# Shaping a nanobody against a Paenibacillus phosphopantetheine-binding protein

The starting design is a 122-residue nanobody that lies against a largely helical face of its target, a phosphopantetheine-binding protein from Paenibacillus. Every structure and binding effect described here is computed, and none is measured.

Target sequence: MSETKQRLLNLLQENNLIKESDIPSIDEKGLTTLGINSLTFVKIIVLIEEEFNIVFEDMELNFELFSSLEEIVTMIERKL

Starting nanobody: QVQLQESGGGLVQAGGSLRLSCAASGNIDNILYRGWYRQAPGKEREFVASIIKRDRTYYADSVKGRFTISRDNAKNTVYLQMNSLKPEDTAVYYCAVGVRRAGLPYRTEDYWGQGTQVTVSS

Here is the predicted structure of the unmutated complex.
């Protein structure tokens, strides 16, 4: 597991957005299968931007971002 | 502790406009994001709009082009200008802020207002 992926999962756990028991489902199906929804979408984006000191562009911000954990990690790494 | 007070809700005909306000008080120095959410009867609360540092804004697709979030830092107030209102916009609107908690990774504590009713009649 990459350092970026570990930091992302820890960030989400520390903010009560996921539980450790959810991680196998997140790896397989992304975040959308856990009831993470429009209510939490922007919170997660802001937390990522603050943790990694990056900025997402408007075209990158869509709900499909949450369908693949690896896509989120890849997007973060491209901006580091 | 942060206290939030919403105002500006009410009854309006379809096509009309309303401006919601949310004044923040208390320990407001560490607010990372401010936003508006809404909940219609029998439905889950959903995101509407948010404003973060550098005045960057985010909107739900259902409100883009019709709603505008803004803030007045001198008054510690965030606004939601709602134009071209539709019956589907009928909901209780909640102001929320995320406040940084000490530590790494970044953590937030969320504070919510009591809500203001917006009713859009046809």
């Amino acid at each position: 597991m990459s350092e970026t992926k570990q930091r992302l999962l820890n960030l989400l756990q520390e903010n009560n957005l996921i539980k450790e028991s959810d991680i196998p489902s997140i790896d397989e199906k992304g975040l959308t299968t856990l009831g993470i929804n429009s209510l939490t979408f922007v919170k997660i984006i802001v937390l990522i931007e603050e943790e990694f000191n990056i900025v997402f562009e408007d075209m990158e911000l869509n709900f499909e971002l949450f369908s693949s954990l690896e896509e989120i990690v890849t997007m973060i790494e491209r901006k580091l | 502790q942060v206290q939030l007070q919403e105002s500006g809700g009410g009854l309006v005909q379809a096509g009309g406009s309303l401006r919601l306000s949310c004044a923040a008080s208390g320990n407001i120095d560490n607010i990372l994001y401010r936003g508006w959410y809404r909940q219609a009867p029998g439905k889950e609360r959903e995101f509407v709009a948010s404003i973060i540092k550098r005045d960057r804004t985010y909107y739900a697709d259902s409100v883009k082009g019709r709603f505008t979030i803004s803030r007045d830092n001198a008054k510690n107030t965030v606004y939601l200008q709602m134009n071209s209102l539709k019956p589907e916009d009928t909901a209780v609107y909640y102001c929320a802020v995320g406040v940084r908690r000490a530590g790494l990774p970044y953590r937030t504590e969320d504070y919510w207002g009591q809500g203001t009713q917006v009713t859009v009649s046809s």

Residues are numbered sequentially along each chain, without an antibody scheme. The nanobody's framework covers target L39 and V42, while CDR1 and CDR2 meet over target V46. CDR2 also offers positive charges to target E49 and E50, and CDR3 reaches target E14, N15 and K43. Each round makes replacements in the template, meaning the best design so far.

## 1. Y33N

Binder Y33 in CDR1 rests on target K43 and V46, so what happens when it becomes asparagine?

Computed binding goes down sharply, and the template stays. The variant has no reliable pose. Asparagine is probably too small and polar to cover V46 and the hydrocarbon stem of K43.

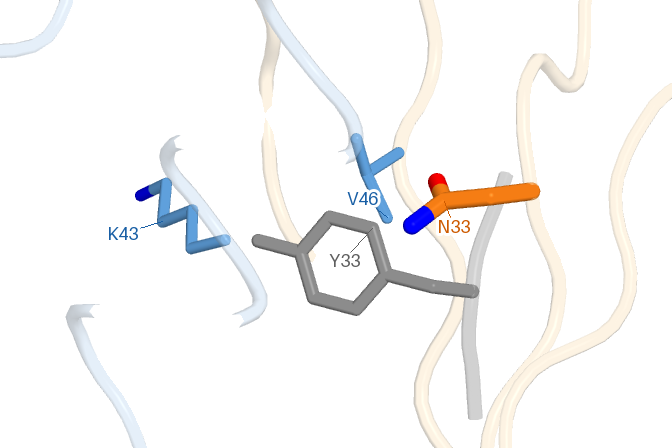
Y33N beside target K43 and V46, with the old side chain gray, the new one orange and target residues blue. Dashes in these pictures mark polar contacts in a single prediction; the description keeps to bonds found in a majority of the models.

## 2. P105T

What does threonine do in place of CDR3 residue P105, which lies against target N10, L11 and E14?

The modelled interaction gets weaker, so the replacement is dropped. T105 makes no lasting contact, and binder R107 loses its contact with target E14. Proline's ring may both supply a packing surface and hold the loop in shape.

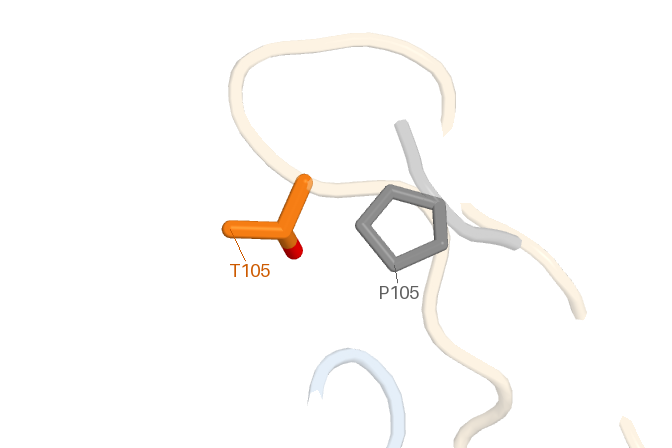
P105T, with the old binder laid onto the new pose and no target residue near enough to draw.

## 3. Y106W and D110G

In CDR3, Y106 lies on target E50 and E51 and makes backbone hydrogen bonds to N15 and E51, while D110 forms a salt bridge with target K43. How do tryptophan and glycine compare?

The pair is predicted to be harmful and is not kept. No dependable pose emerges. The larger ring, the lost charge or glycine's flexibility could each be responsible.

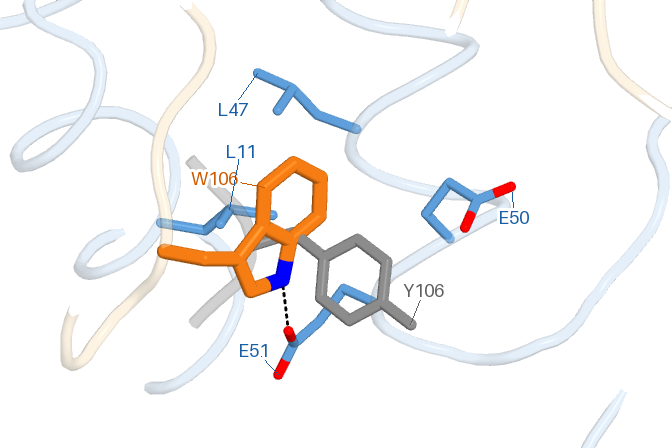
Y106W among target L11, L47, E50 and E51.

## 4. R100N and Y106R

What if CDR3 residue R100, which grazes target E50, becomes asparagine while Y106, against target N15, E50 and E51, becomes arginine?

Computed binding stays about level, and the template is unchanged. N100 has no steady partner, R106 repeats the tyrosine's contacts, and binder T108 gains a hydrogen bond to target K43. Position 106 seems not to need an aromatic ring, perhaps because its hydrogen bonds use the backbone.

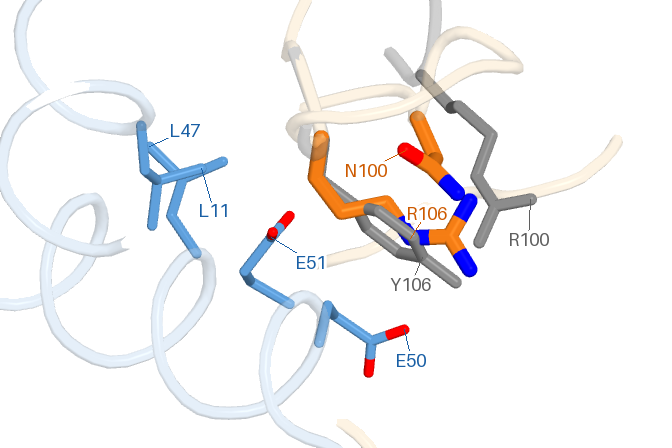
Y106R and R100N with target L11, L47, E50 and E51.

## 5. L32I

CDR1 residue L32 only brushes target E50, so what comes of exchanging it for its isomer, isoleucine?

The replacement is predicted to be harmless, but it is not adopted. I32 settles against target E50 and binder Y106 reaches target N10, while contacts from binder R45, S50 and R107 to target L39, V42 and E14, respectively, disappear. These gains and losses may cancel.

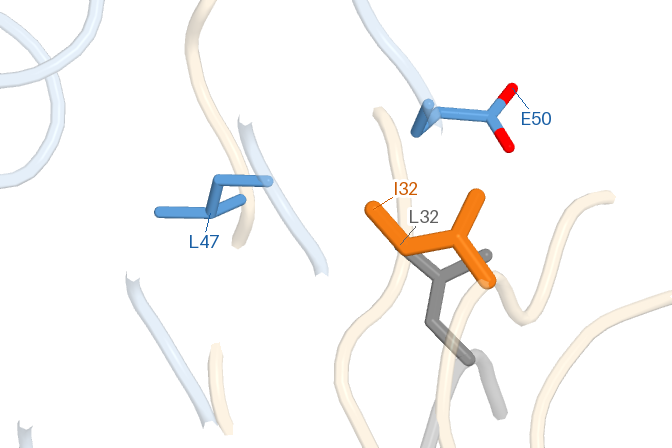
L32I near target L47 and E50.

## 6. R107N and T108I

In CDR3, R107 leans on target E14 and N15, and T108 makes a backbone hydrogen bond to N15. What follows when they become asparagine and isoleucine?

Computed binding goes up, and this design becomes the template. N107 hydrogen-bonds to the backbone of target E14 and stays against N15. I108 keeps the backbone bond to N15, adds one to target K43, and nestles against K43, V46 and L47. Covering that nonpolar patch is a plausible source of the gain, although the two replacements cannot be credited separately.

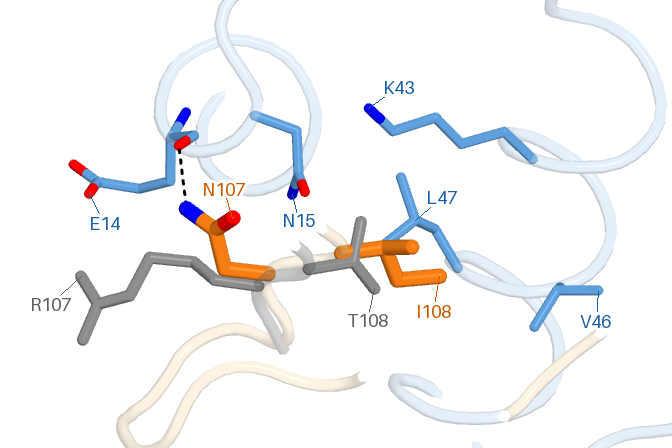
T108I and R107N with target E14, N15, K43, V46 and L47.

## 7. Y33W

How does the larger ring of tryptophan fare where binder Y33 meets target K43 and V46?

The modelled interaction gets much weaker, and the template keeps tyrosine. The variant cannot be placed with confidence. Since asparagine also fares badly, the site appears to favor tyrosine's particular size and shape.

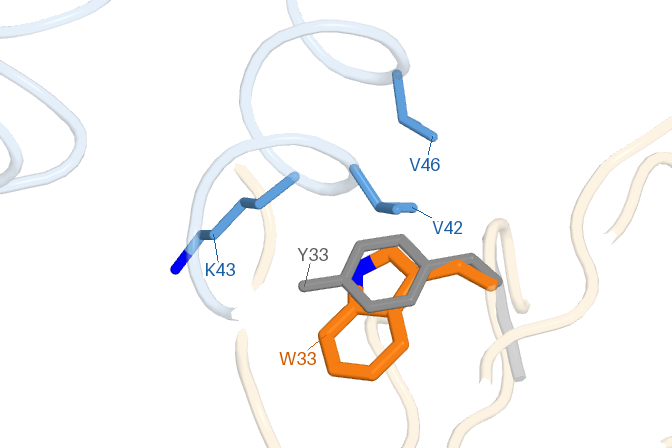
Y33W beside target V42, K43 and V46.

## 8. L32I and Y33W

Binder L32 now touches target V46, and Y33 still covers target K43 and V46. What happens when isoleucine and tryptophan enter CDR1 together?

Computed binding drops steeply, and both are discarded. There is no trustworthy pose to inspect. Y33W alone causes a large predicted loss, so it is the likely cause, and its new neighbor does not rescue it.

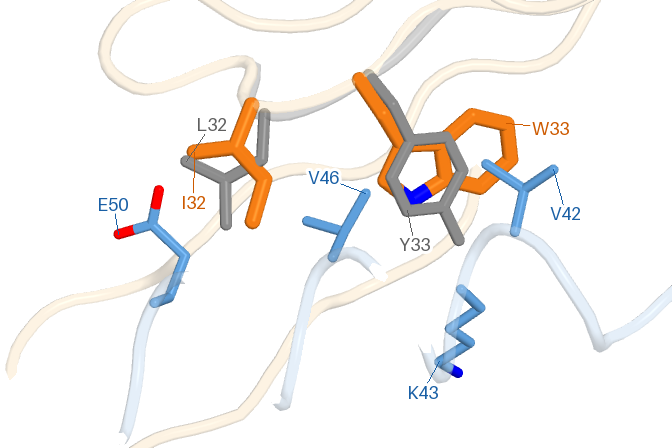
Y33W and L32I with target V42, K43, V46 and E50.

## 9. L32I and I52T

Both L32 in CDR1 and I52 in CDR2 press on target V46, so what is the effect of isoleucine at 32 with threonine at 52?

This pair is predicted to be very harmful, and the template stands. I32 sits against target E50 instead, and T52 hardly reaches V46. CDR2 gains contacts with target E49, E50 and V55, but binder S50 leaves target V42 and binder P105 leaves target L11 and E14. Uncovering V46 may explain the loss. I52T is the stronger suspect, though L32I's harmless result comes from an earlier template.

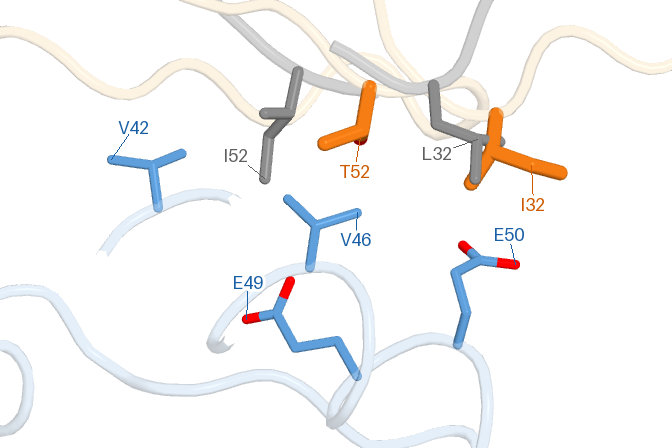
L32I and I52T near target V42, V46, E49 and E50.

## 10. Y33L and Y58D

What if binder Y33, on target K43 and V46, becomes leucine while CDR2 residue Y58, on target L61, becomes aspartate?

The modelled interaction weakens greatly, so neither is retained. The pose is uncertain. Leucine may be a poor match for a site that takes a flat ring, and aspartate would put a charge beside nonpolar L61, but their effects cannot be separated.

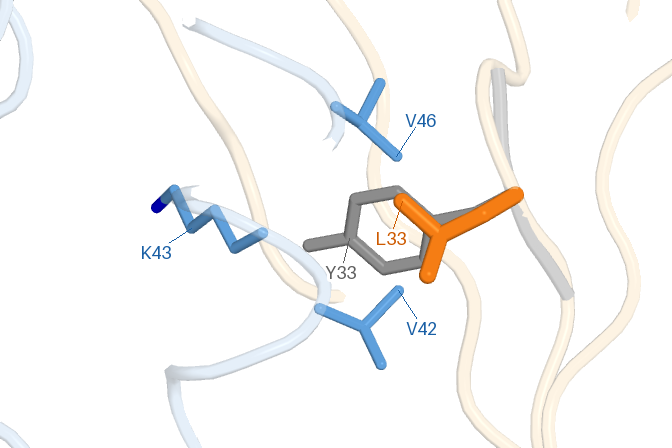
Y33L with target V42, K43 and V46, the variant laid onto the earlier design's pose.

## 11. Y106P

Binder Y106 lies over target E50 and E51, with backbone hydrogen bonds to N15 and E51. What does proline do at this point in CDR3?

It is predicted to be helpful and joins the template. P106 keeps the packing and the bond to N15, loses the bond to E51, and takes over target L11 from binder P105. Target E50 also gains a contact with binder L32 and a salt bridge with binder R100. Proline restricts the backbone and may steady a loop shape that suits this surface.

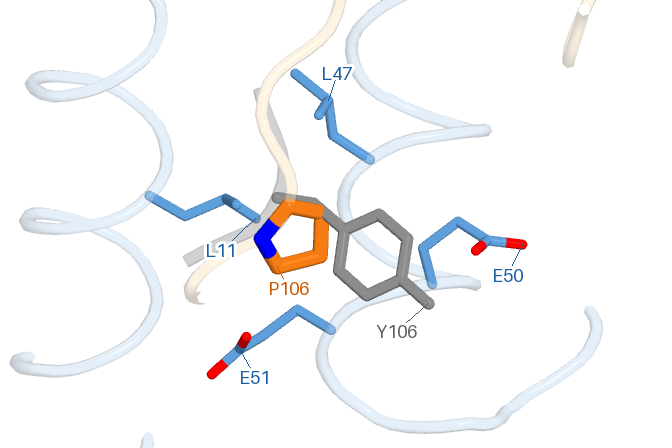
Y106P among target L11, L47, E50 and E51.

## 12. R56Y and D110W

CDR2 residue R56 forms a salt bridge with target E49 and a hydrogen bond to the backbone of target F56, while binder D110 pairs with target K43. How do two aromatic replacements fare?

Computed binding falls a long way, leaving the template as it is. No clear pose is found. Removing two complementary charges is a likely reason, and the bulky rings may add to the cost.

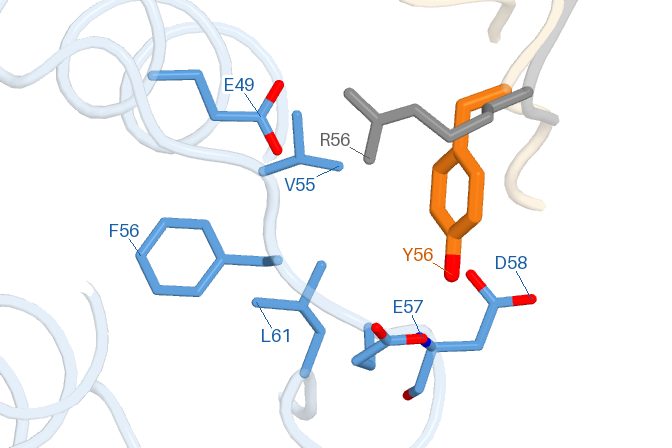
R56Y near target E49, V55, F56 and L61, the variant laid onto the earlier design's pose.

## 13. K53F

What happens when CDR2 residue K53, a salt-bridge partner of target E50, gives way to phenylalanine?

The modelled interaction becomes far weaker, and lysine stays. F53 finds no stable contact with the target. A nonpolar ring cannot replace the charge pairing, which suggests that this acidic patch calls for a positive partner.

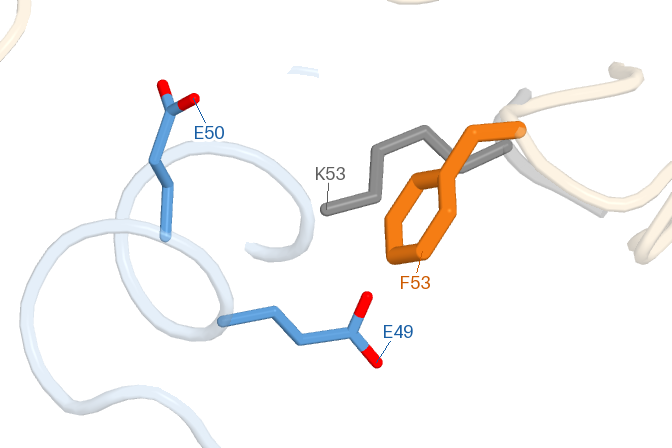
K53F beside target E49 and E50.

## 14. P106H and D110I

Binder P106 touches target L11, N15, E50 and E51, and binder D110 lies against target K43 in a salt bridge. What do histidine and isoleucine bring to these CDR3 positions?

Together they are predicted to be very harmful and are set aside. Without a reliable pose, the cause is open: the loop loses both proline's constraint and a negative charge, and either could matter.

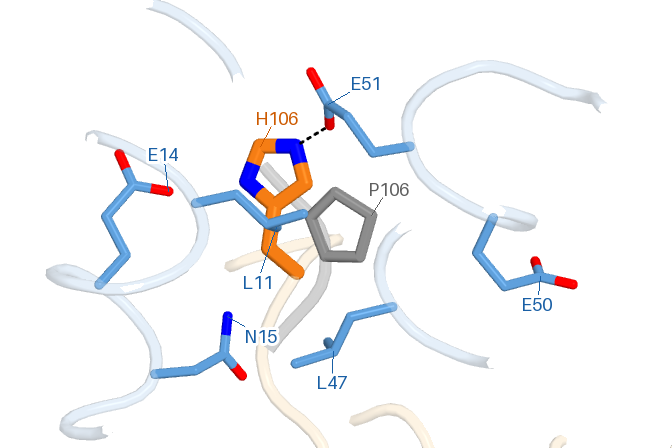
P106H with target L11, E14, N15, L47, E50 and E51.

## 15. Y58I

How does isoleucine compare with Y58 in CDR2, which touches target V42 and L61?

The modelled interaction gets stronger, and I58 is carried forward. It contacts L61 alone, while binder R54 and R56 now lie against target V55 and L61, respectively, and binder F47 loses target S38. A smaller side chain that is still nonpolar may let CDR2 settle closer.

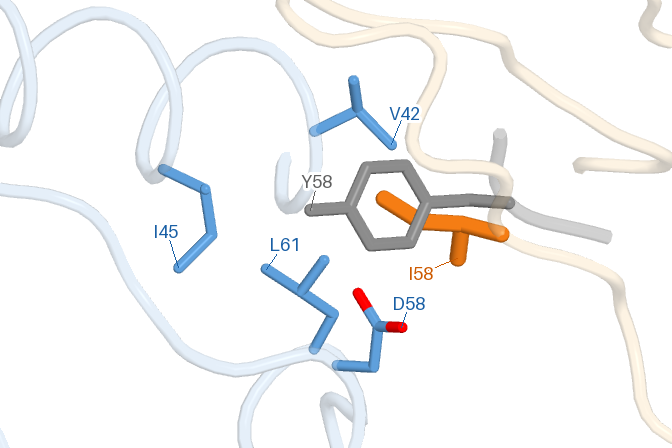
Y58I near target V42, I45, D58 and L61.

## 16. Y33N and K53R

Binder Y33 now spans target V42, K43 and V46, and binder K53 pairs with target E50. What results from asparagine at 33 with arginine at 53?

Computed binding goes down heavily, and the template is retained. The variant lacks a convincing pose. Y33N probably accounts for the loss, as in round 1, so little can be learned about K53R, which preserves the charge.

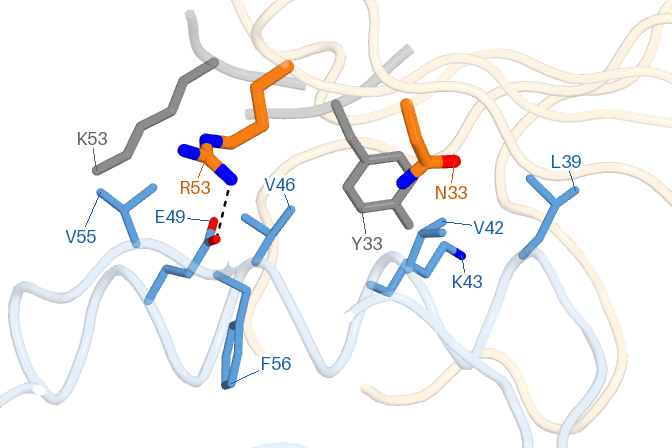
K53R and Y33N with target residues including V42, K43, V46 and E49.

## 17. D110E

What does one extra methylene group do to binder D110, which both touches target K43 and forms a salt bridge with it?

The modelled interaction is about as strong as before, and the template keeps aspartate. E110 still lies against K43, but without the salt bridge. That exact pairing seems dispensable, though a nearby negative charge may still help.

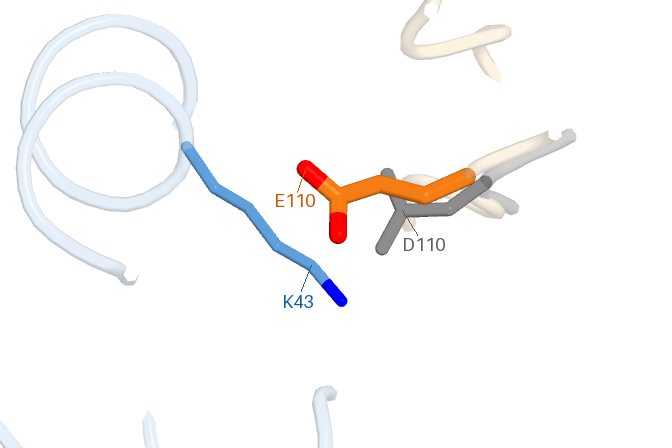
D110E beside target K43.

## 18. R100P

CDR3 residue R100 now forms a salt bridge with target E50, so what happens when it becomes proline?

Computed binding hardly moves, and the replacement is not taken up. P100 makes no persistent contact. The bridge appears to add little, perhaps because binder K53 also pairs with E50.

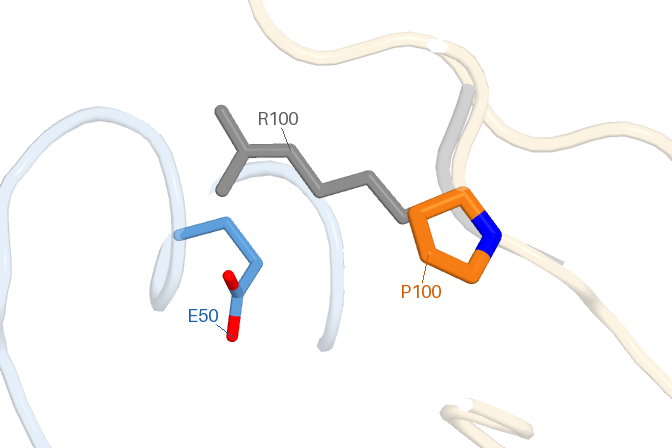
R100P near target E50.

## What does this target want from a binder?

The best design is the template from round 15. It carries Y58I, Y106P, R107N and T108I, its computed binding is far above that of the start, and its interface is predicted with confidence.

Final nanobody: QVQLQESGGGLVQAGGSLRLSCAASGNIDNILYRGWYRQAPGKEREFVASIIKRDRTIYADSVKGRFTISRDNAKNTVYLQMNSLKPEDTAVYYCAVGVRRAGLPPNIEDYWGQGTQVTVSS

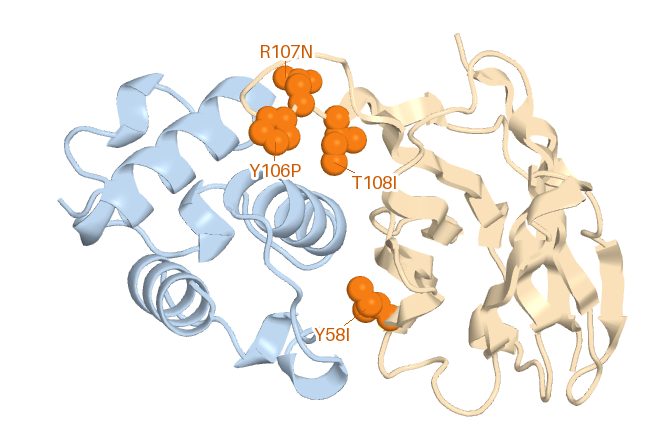
The final complex, with the target pale blue, the binder pale orange and side chains that differ from the start as orange spheres.

The predictions favor close nonpolar cover over target L39, V42, V46 and L47. Binder Y33 is central, supported by L32, I52 and I108 and by framework Y37 and F47. Beside this patch, target L61 is better served by isoleucine than by tyrosine at binder position 58.

Around that core, they favor complementary charges: positive K53 and R56 facing target E50 and E49, and an acidic residue at 110 near target K43. The evidence is most direct for K53, since the other two charges are only removed in paired replacements. In CDR3 they favor prolines at 105 and 106, followed by N107 and I108, with hydrogen bonds to target E14, N15 and K43. Binder position 100 is tolerant, a reminder that a visible salt bridge need not contribute much.

The predictions argue against asparagine or tryptophan at binder position 33, threonine at 105 and a nonpolar ring at 53. With less certainty, because the replacements come in pairs, they also disfavor leucine at 33, small polar residues at 52 and 58, and loss of the charges at 56 and 110.